The target is a DUF4279 domain-containing protein from Pseudomonadota.

Target sequence: MGALERSVATLRVSGEDLRPEEITALLGASPTYSHTKGDLRVSASGNERRLKFGIWNLSATVTEPEDLNAQVDELLAQLTSDLAVWRELSERYSIDLFCGWFMANSNDGVSIAPGILLALGARGIELDLDIYSPTDD

Starting nanobody, numbered sequentially along the chain: QVQLVESGGGLVRPGGSLRLSCAASGSTISSYPMGWYRQAPGKQRELVARITKNGLTYYADSVKGRFTISRDNAKNAVYLQMNSLKPEDTAVYYCNADKSGIDAETYWGQGTQVTVSS

Co-folded model of the target and the binder:
């Protein structure tokens, strides 16, 4: 069983009434991307729409080959360790770690350390996996 | 190490005001997110307000508009101005200095009692 070719990891906080500056104040780090409900988005075809939810995203450095444990360490090293803050967030917002996993072979794997699993669980962070099969020629 | 000592608590009538102070020693707090928490008898400790090293603030819904957190890094201190106090604000108030990280320790003061009673 081989290692995944590439791993993308993004901590996402979302909610209808989410205000990104409040999330930054709670978590202690600036997001890599954010928007607020009502922000205008224009598609490539020129269509306009107002966004219906607020988003606060913090992305880890992409790894090749995968190193999800390092990505979670990178993210959480920037953020509060106070679990009462994480409980406040999880009661008001959806929190997940979006994992984009890119396979190199038909049978690749990822190991997640017990301490990483505990840290995510204690913070109410759901794993959301989006796994891509090899894009071979 | 950081040591935190709260002061400024006391008895106040509903509608009154108090200003809590948190004096830090041992290390500067300029790089720490700081917070105020409170715990009423029989209840879990709850976050009241938080301020980042760069001055961004967060307030619990129950105190938004009535309480103001501030910091004075030159005096190594954090403050909580509490206006329009209600009986529901009665609690022990704790100052907190937060370190980032998975296993980082946070620092707590001993607490100061605030009682809002007619």
């Amino acid at each position: 069983m081989g290692a995944l070719e590439r791993s993308v990891a993004t901590l996402r906080v979302s909610g209808e009434d989410l205000r990104p500056e409040e999330i930054t104040a709670l978590l202690g780090a600036s997001p890599t991307y954010s928007h607020t409900k009502g922000d205008l988005r224009v598609s490539a075809s020129g269509n306009e729409r107002r966004l219906k939810f607020g988003i606060w995203n913090l992305s880890a450095t992409v790894t090749e080959p995968e190193d999800l444990n390092a990505q979670v360490d990178e993210l959480l090293a920037q953020l509060t360790s106070d679990l009462a803050v994480w409980r406040e967030l999880s009661e008001r917002y959806s929190i997940d770690l979006f994992c984009g996993w890119f396979m190199a072979n038909s049978n690749d794997g990822v190991s997640i350390a017990p301490g990483i699993l505990l840290a995510l669980g204690a913070r109410g962070i759901e794993l959301d996996l989006d796994i891509y099969s090899p894009t071979d020629d | 190490q950081v040591q935190l000592v709260e002061s400024g608590g006391g008895l106040v009538r509903p509608g009154g005001s108090l200003r809590l102070s948190c004096a830090a020693s041992g290390s500067t707090i300029s790089s720490y997110p700081m917070g105020w928490y409170r715990q009423a008898p029989g209840k879990q400790r709850e976050l009241v307000a938080r301020i980042t090293k760069n001055g961004l603030t967060y307030y619990a819904d129950s105190v938004k508009g009535r309480f103001t957190i501030s910091r004075d890094n030159a005096k190594n201190a954090v403050y909580l101005q509490m206006n329009s106090l209600k009986p529901e604000d009665t609690a022990v108030y704790y100052c907190n200095a937060d370190k980032s990280g998975i296993d980082a320790e946070t620092y707590w003061g001993q607490g100061t009692q605030v009682t809002v009673s007619s």

Every structure and outcome here is a computer prediction, and none was measured in a laboratory.

What do T52I and S100P do to the starting nanobody, whose Thr52 in CDR2 packs on the target's Ala25 and whose Ser100 in CDR3 packs on its Gln78? The variant is predicted to bind much more tightly and becomes the template, the best design so far, on which trials build. Ile52 reaches the target's Thr24, Ala25 and Gly28, while Pro100 only grazes the surface. A larger nonpolar contact or a stiffer CDR3 may explain the gain.

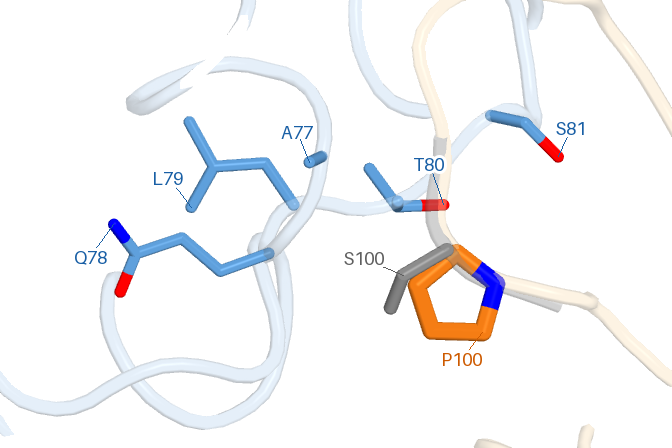
S100P beside target residues Ala77 to Ser81, with the old side chain gray, the new one orange and the target blue. Throughout, dashed lines are the polar contacts of just the one model drawn; a bond that most other predictions lack is treated as absent in the text.

The template's Pro100 brushes target residues Ala77, Gln78, Leu79 and Ser81, and its Asp103 brushes Ser81 and Arg123. What follows from P100R with D103F? Predicted binding is much weaker, with no reliable placement on the target. Two bulky additions might disturb CDR3, but their effects cannot be separated.

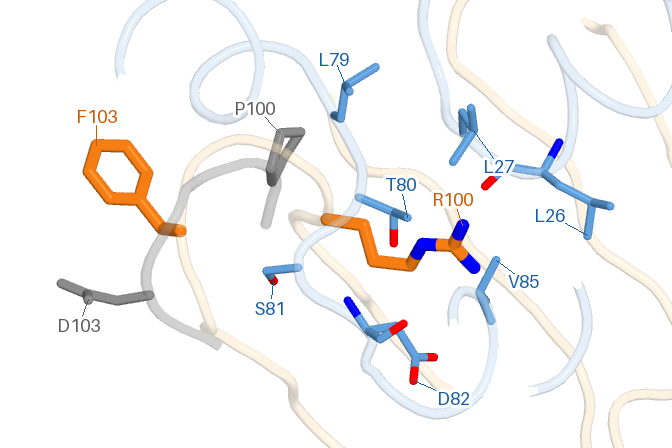
P100R and D103F overlaid on the template's pose, near target residues Leu79 to Asp82.

How do I102L and D103S fare? The binder's Ile102 packs on the target's Leu76 and Ala119, its backbone hydrogen-bonded to Arg123, while the binder's Asp103 makes only glancing contact. The pair is predicted to bind more weakly. Leu102 keeps the bond and the Leu76 contact but trades the target's Ala119 for Asp73, and Ser103 just grazes Ser81. Leucine's shape may fit less well, or the lost charge may matter.

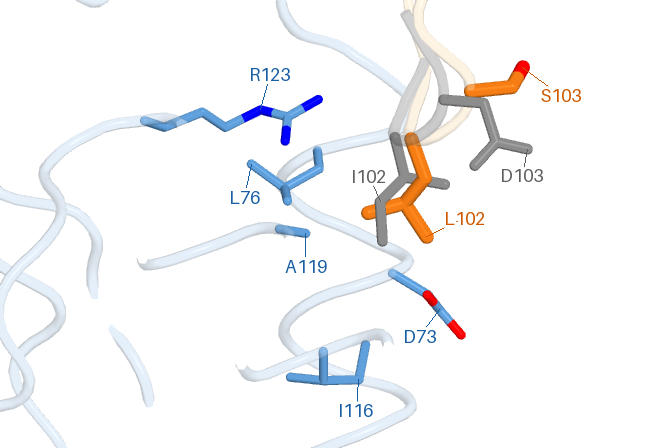
I102L and D103S with the target's Asp73, Leu76, Ala119 and Arg123.

In CDR2, Arg50 packs on the target's Leu26 and hydrogen-bonds to Thr80 and the backbone of Ala25 and Leu26. The binder's Leu56 rests on target Thr24, and its Thr57 skims Ala25. What happens with R50K, L56Y and T57D? The variant is predicted to bind far more weakly and finds no convincing pose. Lysine keeps the charge but probably cannot reproduce arginine's spread of hydrogen bonds, though the other substitutions may contribute.

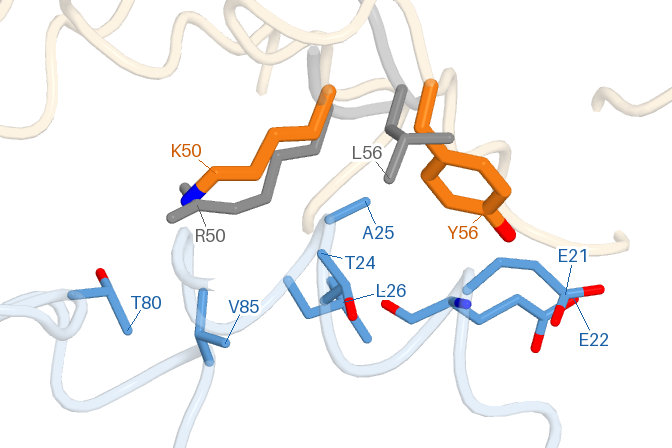
L56Y and R50K with the target's Thr24, Ala25, Leu26 and Thr80.

What about G101R with I102G? The backbone of the binder's Gly101 hydrogen-bonds to the target's Leu79 backbone and to Arg123, and its Ile102 packs on Leu76 and Ala119. Modelled binding weakens greatly, and no dependable complex emerges. The likely trouble is a long side chain where the backbones meet, the loss of nonpolar packing next door, or both.

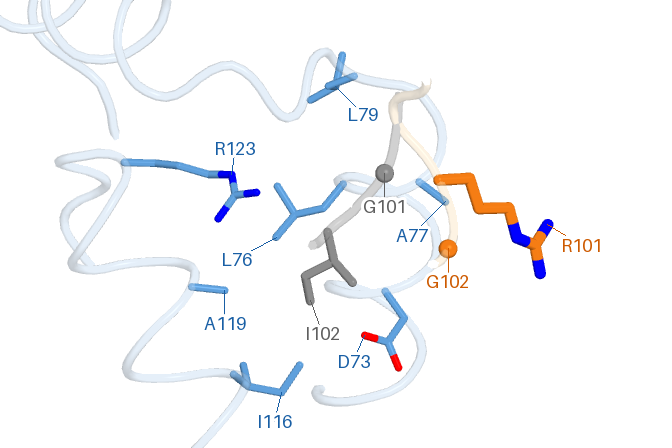
G101R and I102G with the target's Leu76, Leu79, Ala119 and Arg123.

The binder's Tyr58 in CDR2 packs on the target's Glu22 and Leu26 and hydrogen-bonds to Glu88 and Arg92, while its Pro100 sits lightly near Gln78. How does Y58F with P100Y compare? It is predicted to bind much more weakly, leaving the pose uncertain. Phenylalanine lacks the hydroxyl for those bonds, and a ring at position 100 could also crowd the interface.

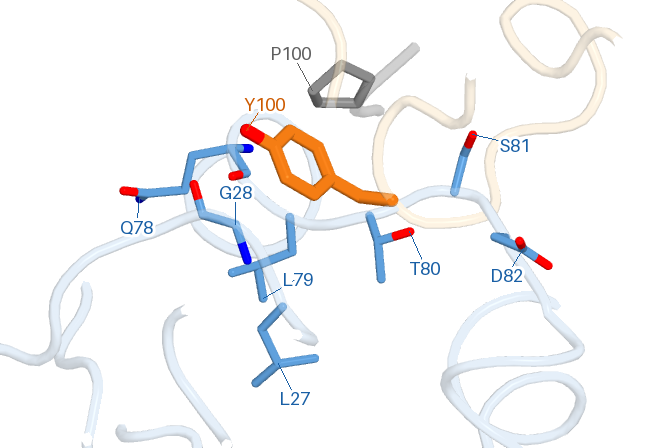
P100Y overlaid on the template's pose, near the target's Gly28 and Gln78 to Ser81.

What comes of Y58L and G101K, which replace the tyrosine on the target's Glu22 and Leu26 and the glycine bonded to its Leu79 and Arg123? Much weaker binding is predicted, without a trustworthy pose. Leucine offers neither ring nor hydroxyl, and lysine may obstruct the close approach that glycine allows.

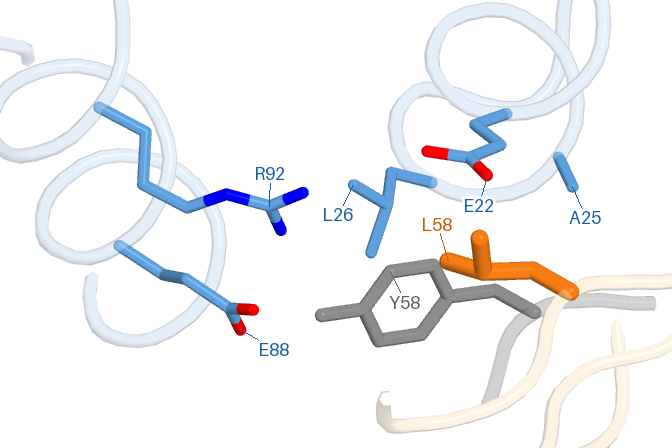
Y58L with the target's Glu22, Leu26, Glu88 and Arg92.

In CDR3, Ile102 lies on the target's Leu76 and Ala119, and Thr106 on its Asp82. What is the effect of I102V with T106H? This variant is predicted to bind far more weakly. Val102 exchanges the target's Ala119 for Asp73, His106 keeps Asp82 and adds a bond to the Ser81 backbone, and the binder's Tyr58 loses its bond to Arg92. These modest shifts do not readily explain so large a drop.

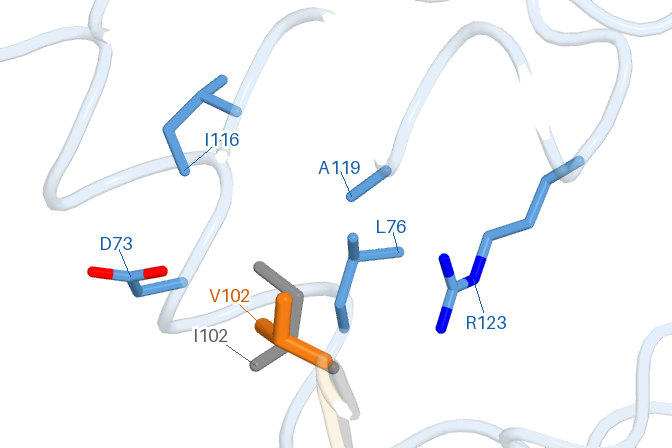
I102V with the target's Asp73, Leu76, Ala119 and Arg123.

How does the template respond to I52D, Y58M and T106M? Its Ile52 covers the target's Thr24, Ala25 and Gly28, its Tyr58 covers Glu22 and Leu26, and its Thr106 touches Asp82. Predicted binding falls sharply, and the nanobody has no settled position. Burying a charge where isoleucine packed is plausibly costly, as is losing the tyrosine ring.

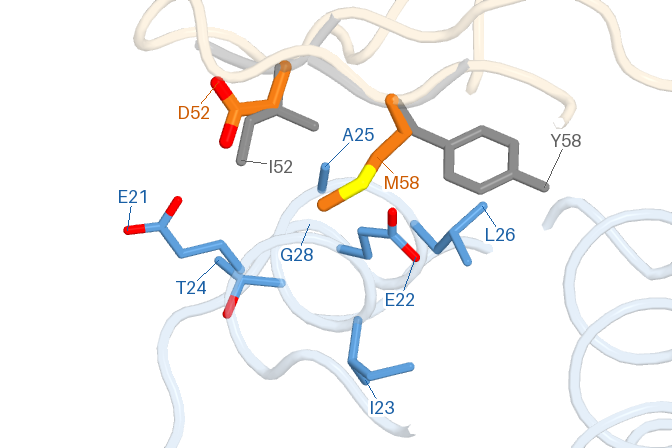
Y58M and I52D overlaid on the template's pose, near target residues Glu22 to Leu26 and Gly28.

What do G101F and A104H bring, given that the binder's Gly101 bonds to the target's Leu79 and Arg123 and its Ala104 hardly reaches Ser81? The pair is predicted to bind much more weakly, with no credible pose. Three large replacements for Gly101 have now fared alike, suggesting little room there, although each had a companion substitution.

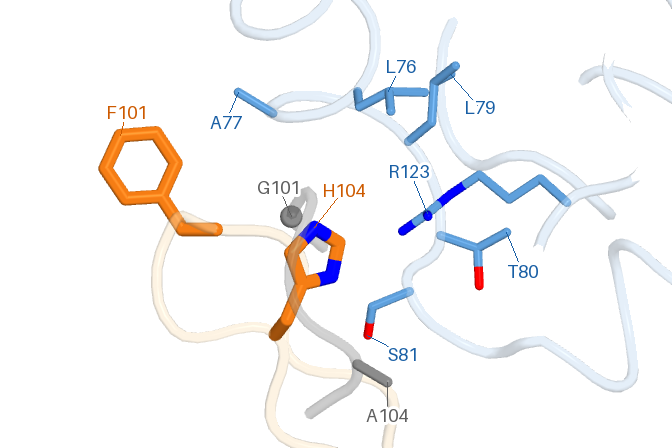
G101F and A104H overlaid on the template's pose, near the target's Leu76, Leu79, Ser81 and Arg123.

The binder's Asn54 in CDR2 has no lasting target contact, its Pro100 skims the region around Gln78, and its Glu105 backbone bonds to the target's Ser81. What results from N54E, P100R and E105S? The trio is predicted to bind more tightly and becomes the template. Arg100 hydrogen-bonds to the backbone of the target's Gly28 and Gln78 and packs on Gln78 and Leu79. Glu54 has no steady contact, and Ser105 keeps the backbone bond. Arginine's bridging of two target segments is the likeliest benefit, which casts suspicion on D103F in the earlier pairing.

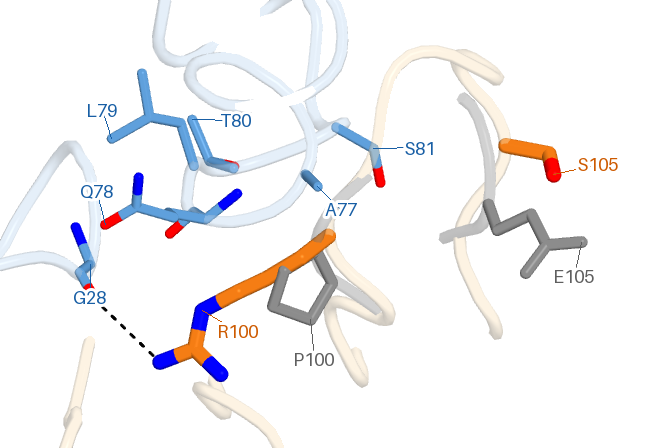
P100R and E105S with the target's Gly28, Gln78, Leu79 and Ser81.

What happens with P33I and L56F, where Pro33 in CDR1 has no regular target contact and Leu56 in CDR2 packs on the target's Thr24 and Ala25? Tighter binding is predicted, and both substitutions join the template. Ile33 packs on the target's Gly28 and Thr80, Phe56 extends to Glu21, and the binder's Lys64 forms a salt bridge with Glu22. The added coverage seems to outweigh a few lost contacts, including those of the binder's Arg50 and Ile52 with target Ala25.

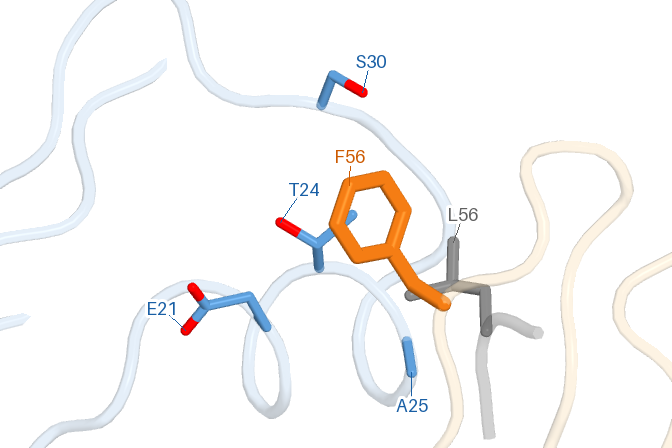
L56F with the target's Glu21, Thr24, Ala25 and Ser30.

The binder's Phe56 now spans the target's Glu21, Thr24 and Ala25, and its Ile102 packs on Leu76 with a backbone bond to Arg123. How do F56P and I102T compare? They are predicted to bind more weakly. Pro56 no longer reaches the target's Glu21, and Thr102 keeps Leu76 but loses the Arg123 bond. Smaller side chains probably cover these helices less well.

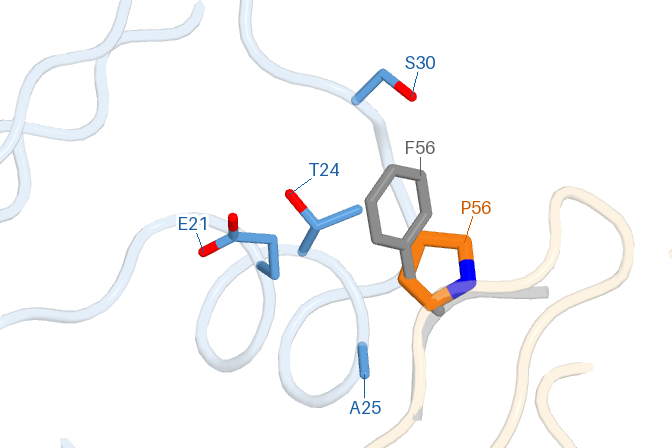
F56P with the target's Glu21, Thr24 and Ala25.

What follows from I33E and I52L? Both isoleucines touch the target's Gly28, with Ile33 also on its Thr80 and Ile52 on its Thr24. The variant is predicted to bind far more weakly and cannot be placed with confidence. Glutamate may bury a charge against the target's loops, while leucine's different branching could spoil the neighbouring fit.

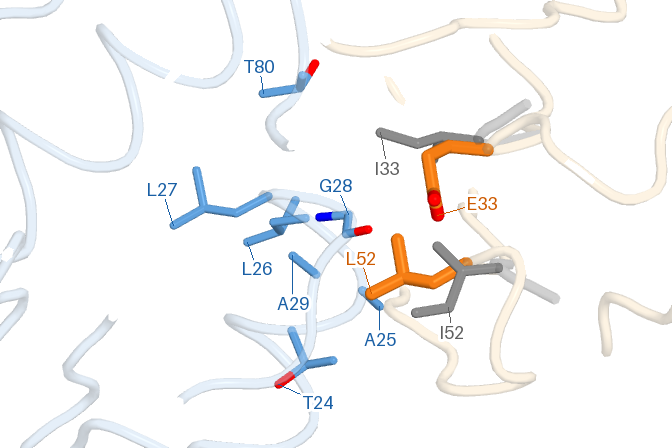
I33E and I52L overlaid on the template's pose, near the target's Thr24, Gly28 and Thr80.

The binder's Ile52 and Phe56 flank the target's Thr24, and its Asp98 in CDR3 hydrogen-bonds to the target's Thr80 and Ser81. What do I52R, F56Y and D98S do? Computed binding is much weaker, and no clear pose remains. Arginine may be too long and polar for this site, and serine is unlikely to replace a carboxylate's several bonds. The tyrosine's share is unknown.

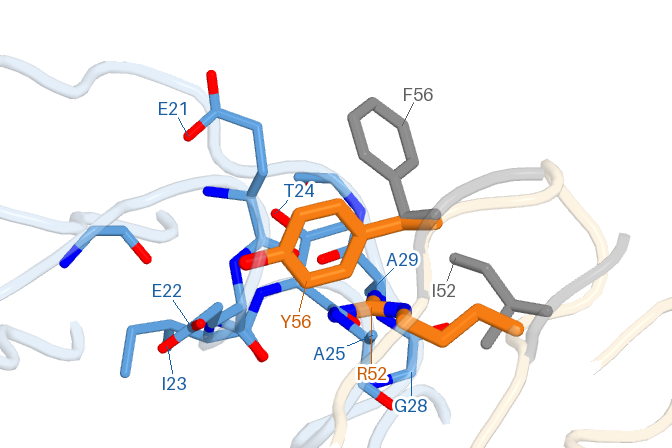
I52R and F56Y overlaid on the template's pose, near the target's Glu21, Thr24, Ala25 and Gly28.

How about Y58W with D98V, replacing the ring on the target's Glu22 and Leu26 and the carboxylate bonded to its Thr80 and Ser81? The pair is predicted to bind much more weakly, with no reliable docking. Valine's side chain cannot hydrogen-bond, and tryptophan may be too broad for the tyrosine's place.

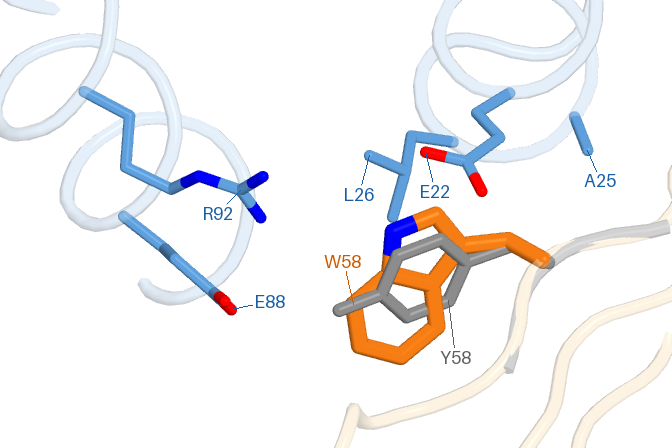
Y58W overlaid on the template's pose, near the target's Glu22, Leu26, Glu88 and Arg92.

What is the effect of Y58L with D103K, when the binder's Tyr58 packs on the target's Glu22 and Leu26 and its Asp103 just brushes Ser81? Predicted binding is far weaker. Leu58 keeps only the target's Leu26, and Lys103 still just brushes Ser81. Despite small gains elsewhere, the binder's Phe56 loses Glu21 and Ala25, and its Lys64 loses the salt bridge. The tyrosine may brace this edge of the interface, though the charge reversal could also matter.

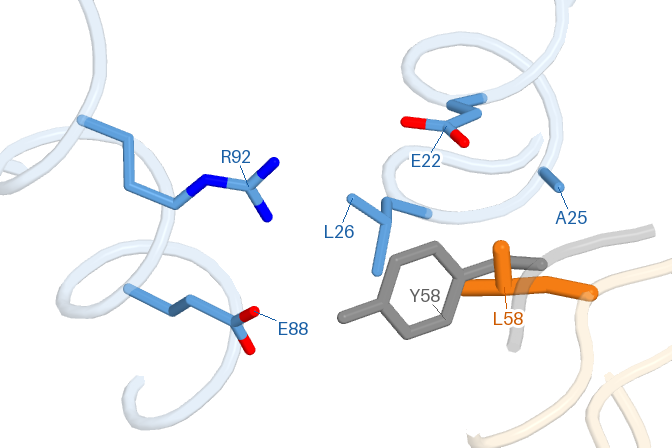
Y58L with the target's Glu22, Ala25 and Leu26.

The binder's Arg50 bonds to the target's Thr80 and Leu26 backbone, and its Ile102 rests on Leu76. What comes of R50W and I102E? The variant is predicted to bind much more weakly, and in a different pose. Trp50 packs on the target's Glu16, Lys52 and Phe53, while Glu102 meets its Tyr33 and Arg41. Losing arginine's bonds and putting a charge against leucine probably both disfavor the original site.

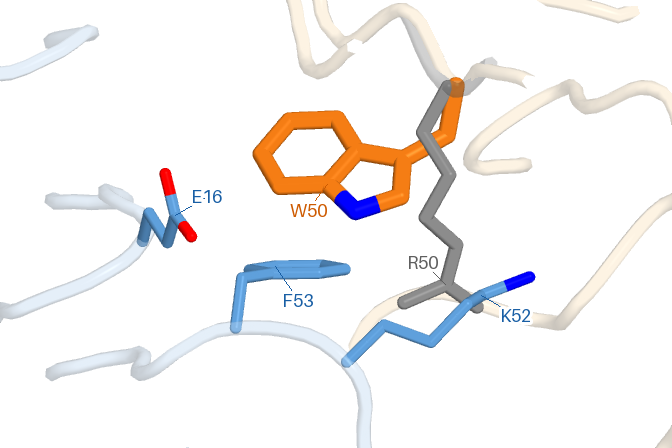
R50W with the target's Glu16, Lys52 and Phe53, the template overlaid on the variant's pose.

The best design carries P33I, T52I, N54E, L56F, S100R and E105S relative to the start, and is predicted to bind much more tightly, with a confidently modelled interface.

Its sequence: QVQLVESGGGLVRPGGSLRLSCAASGSTISSYIMGWYRQAPGKQRELVARIIKEGFTYYADSVKGRFTISRDNAKNAVYLQMNSLKPEDTAVYYCNADKRGIDASTYWGQGTQVTVSS

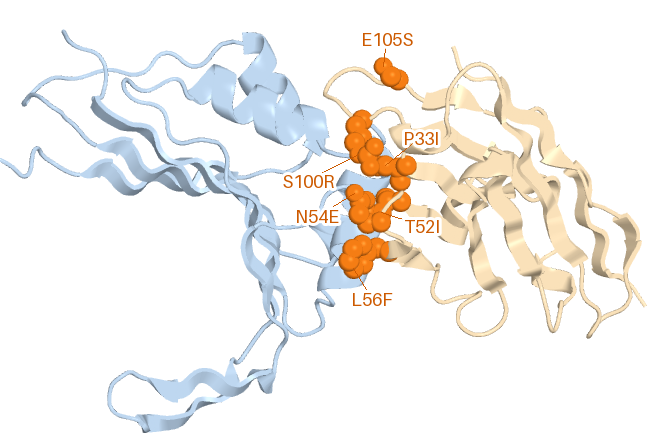
The final complex, with the target pale blue, the binder pale orange and side chains that differ from the start as orange spheres.

Against the target's helix from Glu21 to Leu26 and the adjoining Gly28, the predictions favor nonpolar and aromatic packing from the binder's Ile33, Ile52, Phe56 and Tyr58, with its Lys64 pairing with Glu22. Around the target's Leu79 to Asp82 loop they favor hydrogen bonds from the binder's Tyr37, Arg50, Asp98 and Arg100, both arginines also reaching the backbone at Leu26 or Gly28. The binder's Gly101 lets the backbones meet, and its Ile102 covers the target's Leu76.

Since substitutions always came in groups, the cautions are inferences. The predictions disfavor bulk at binder position 101, charge at 33, 52 or 102, and replacing Arg50, Tyr58, Asp98 or Ile102, even with a similar residue.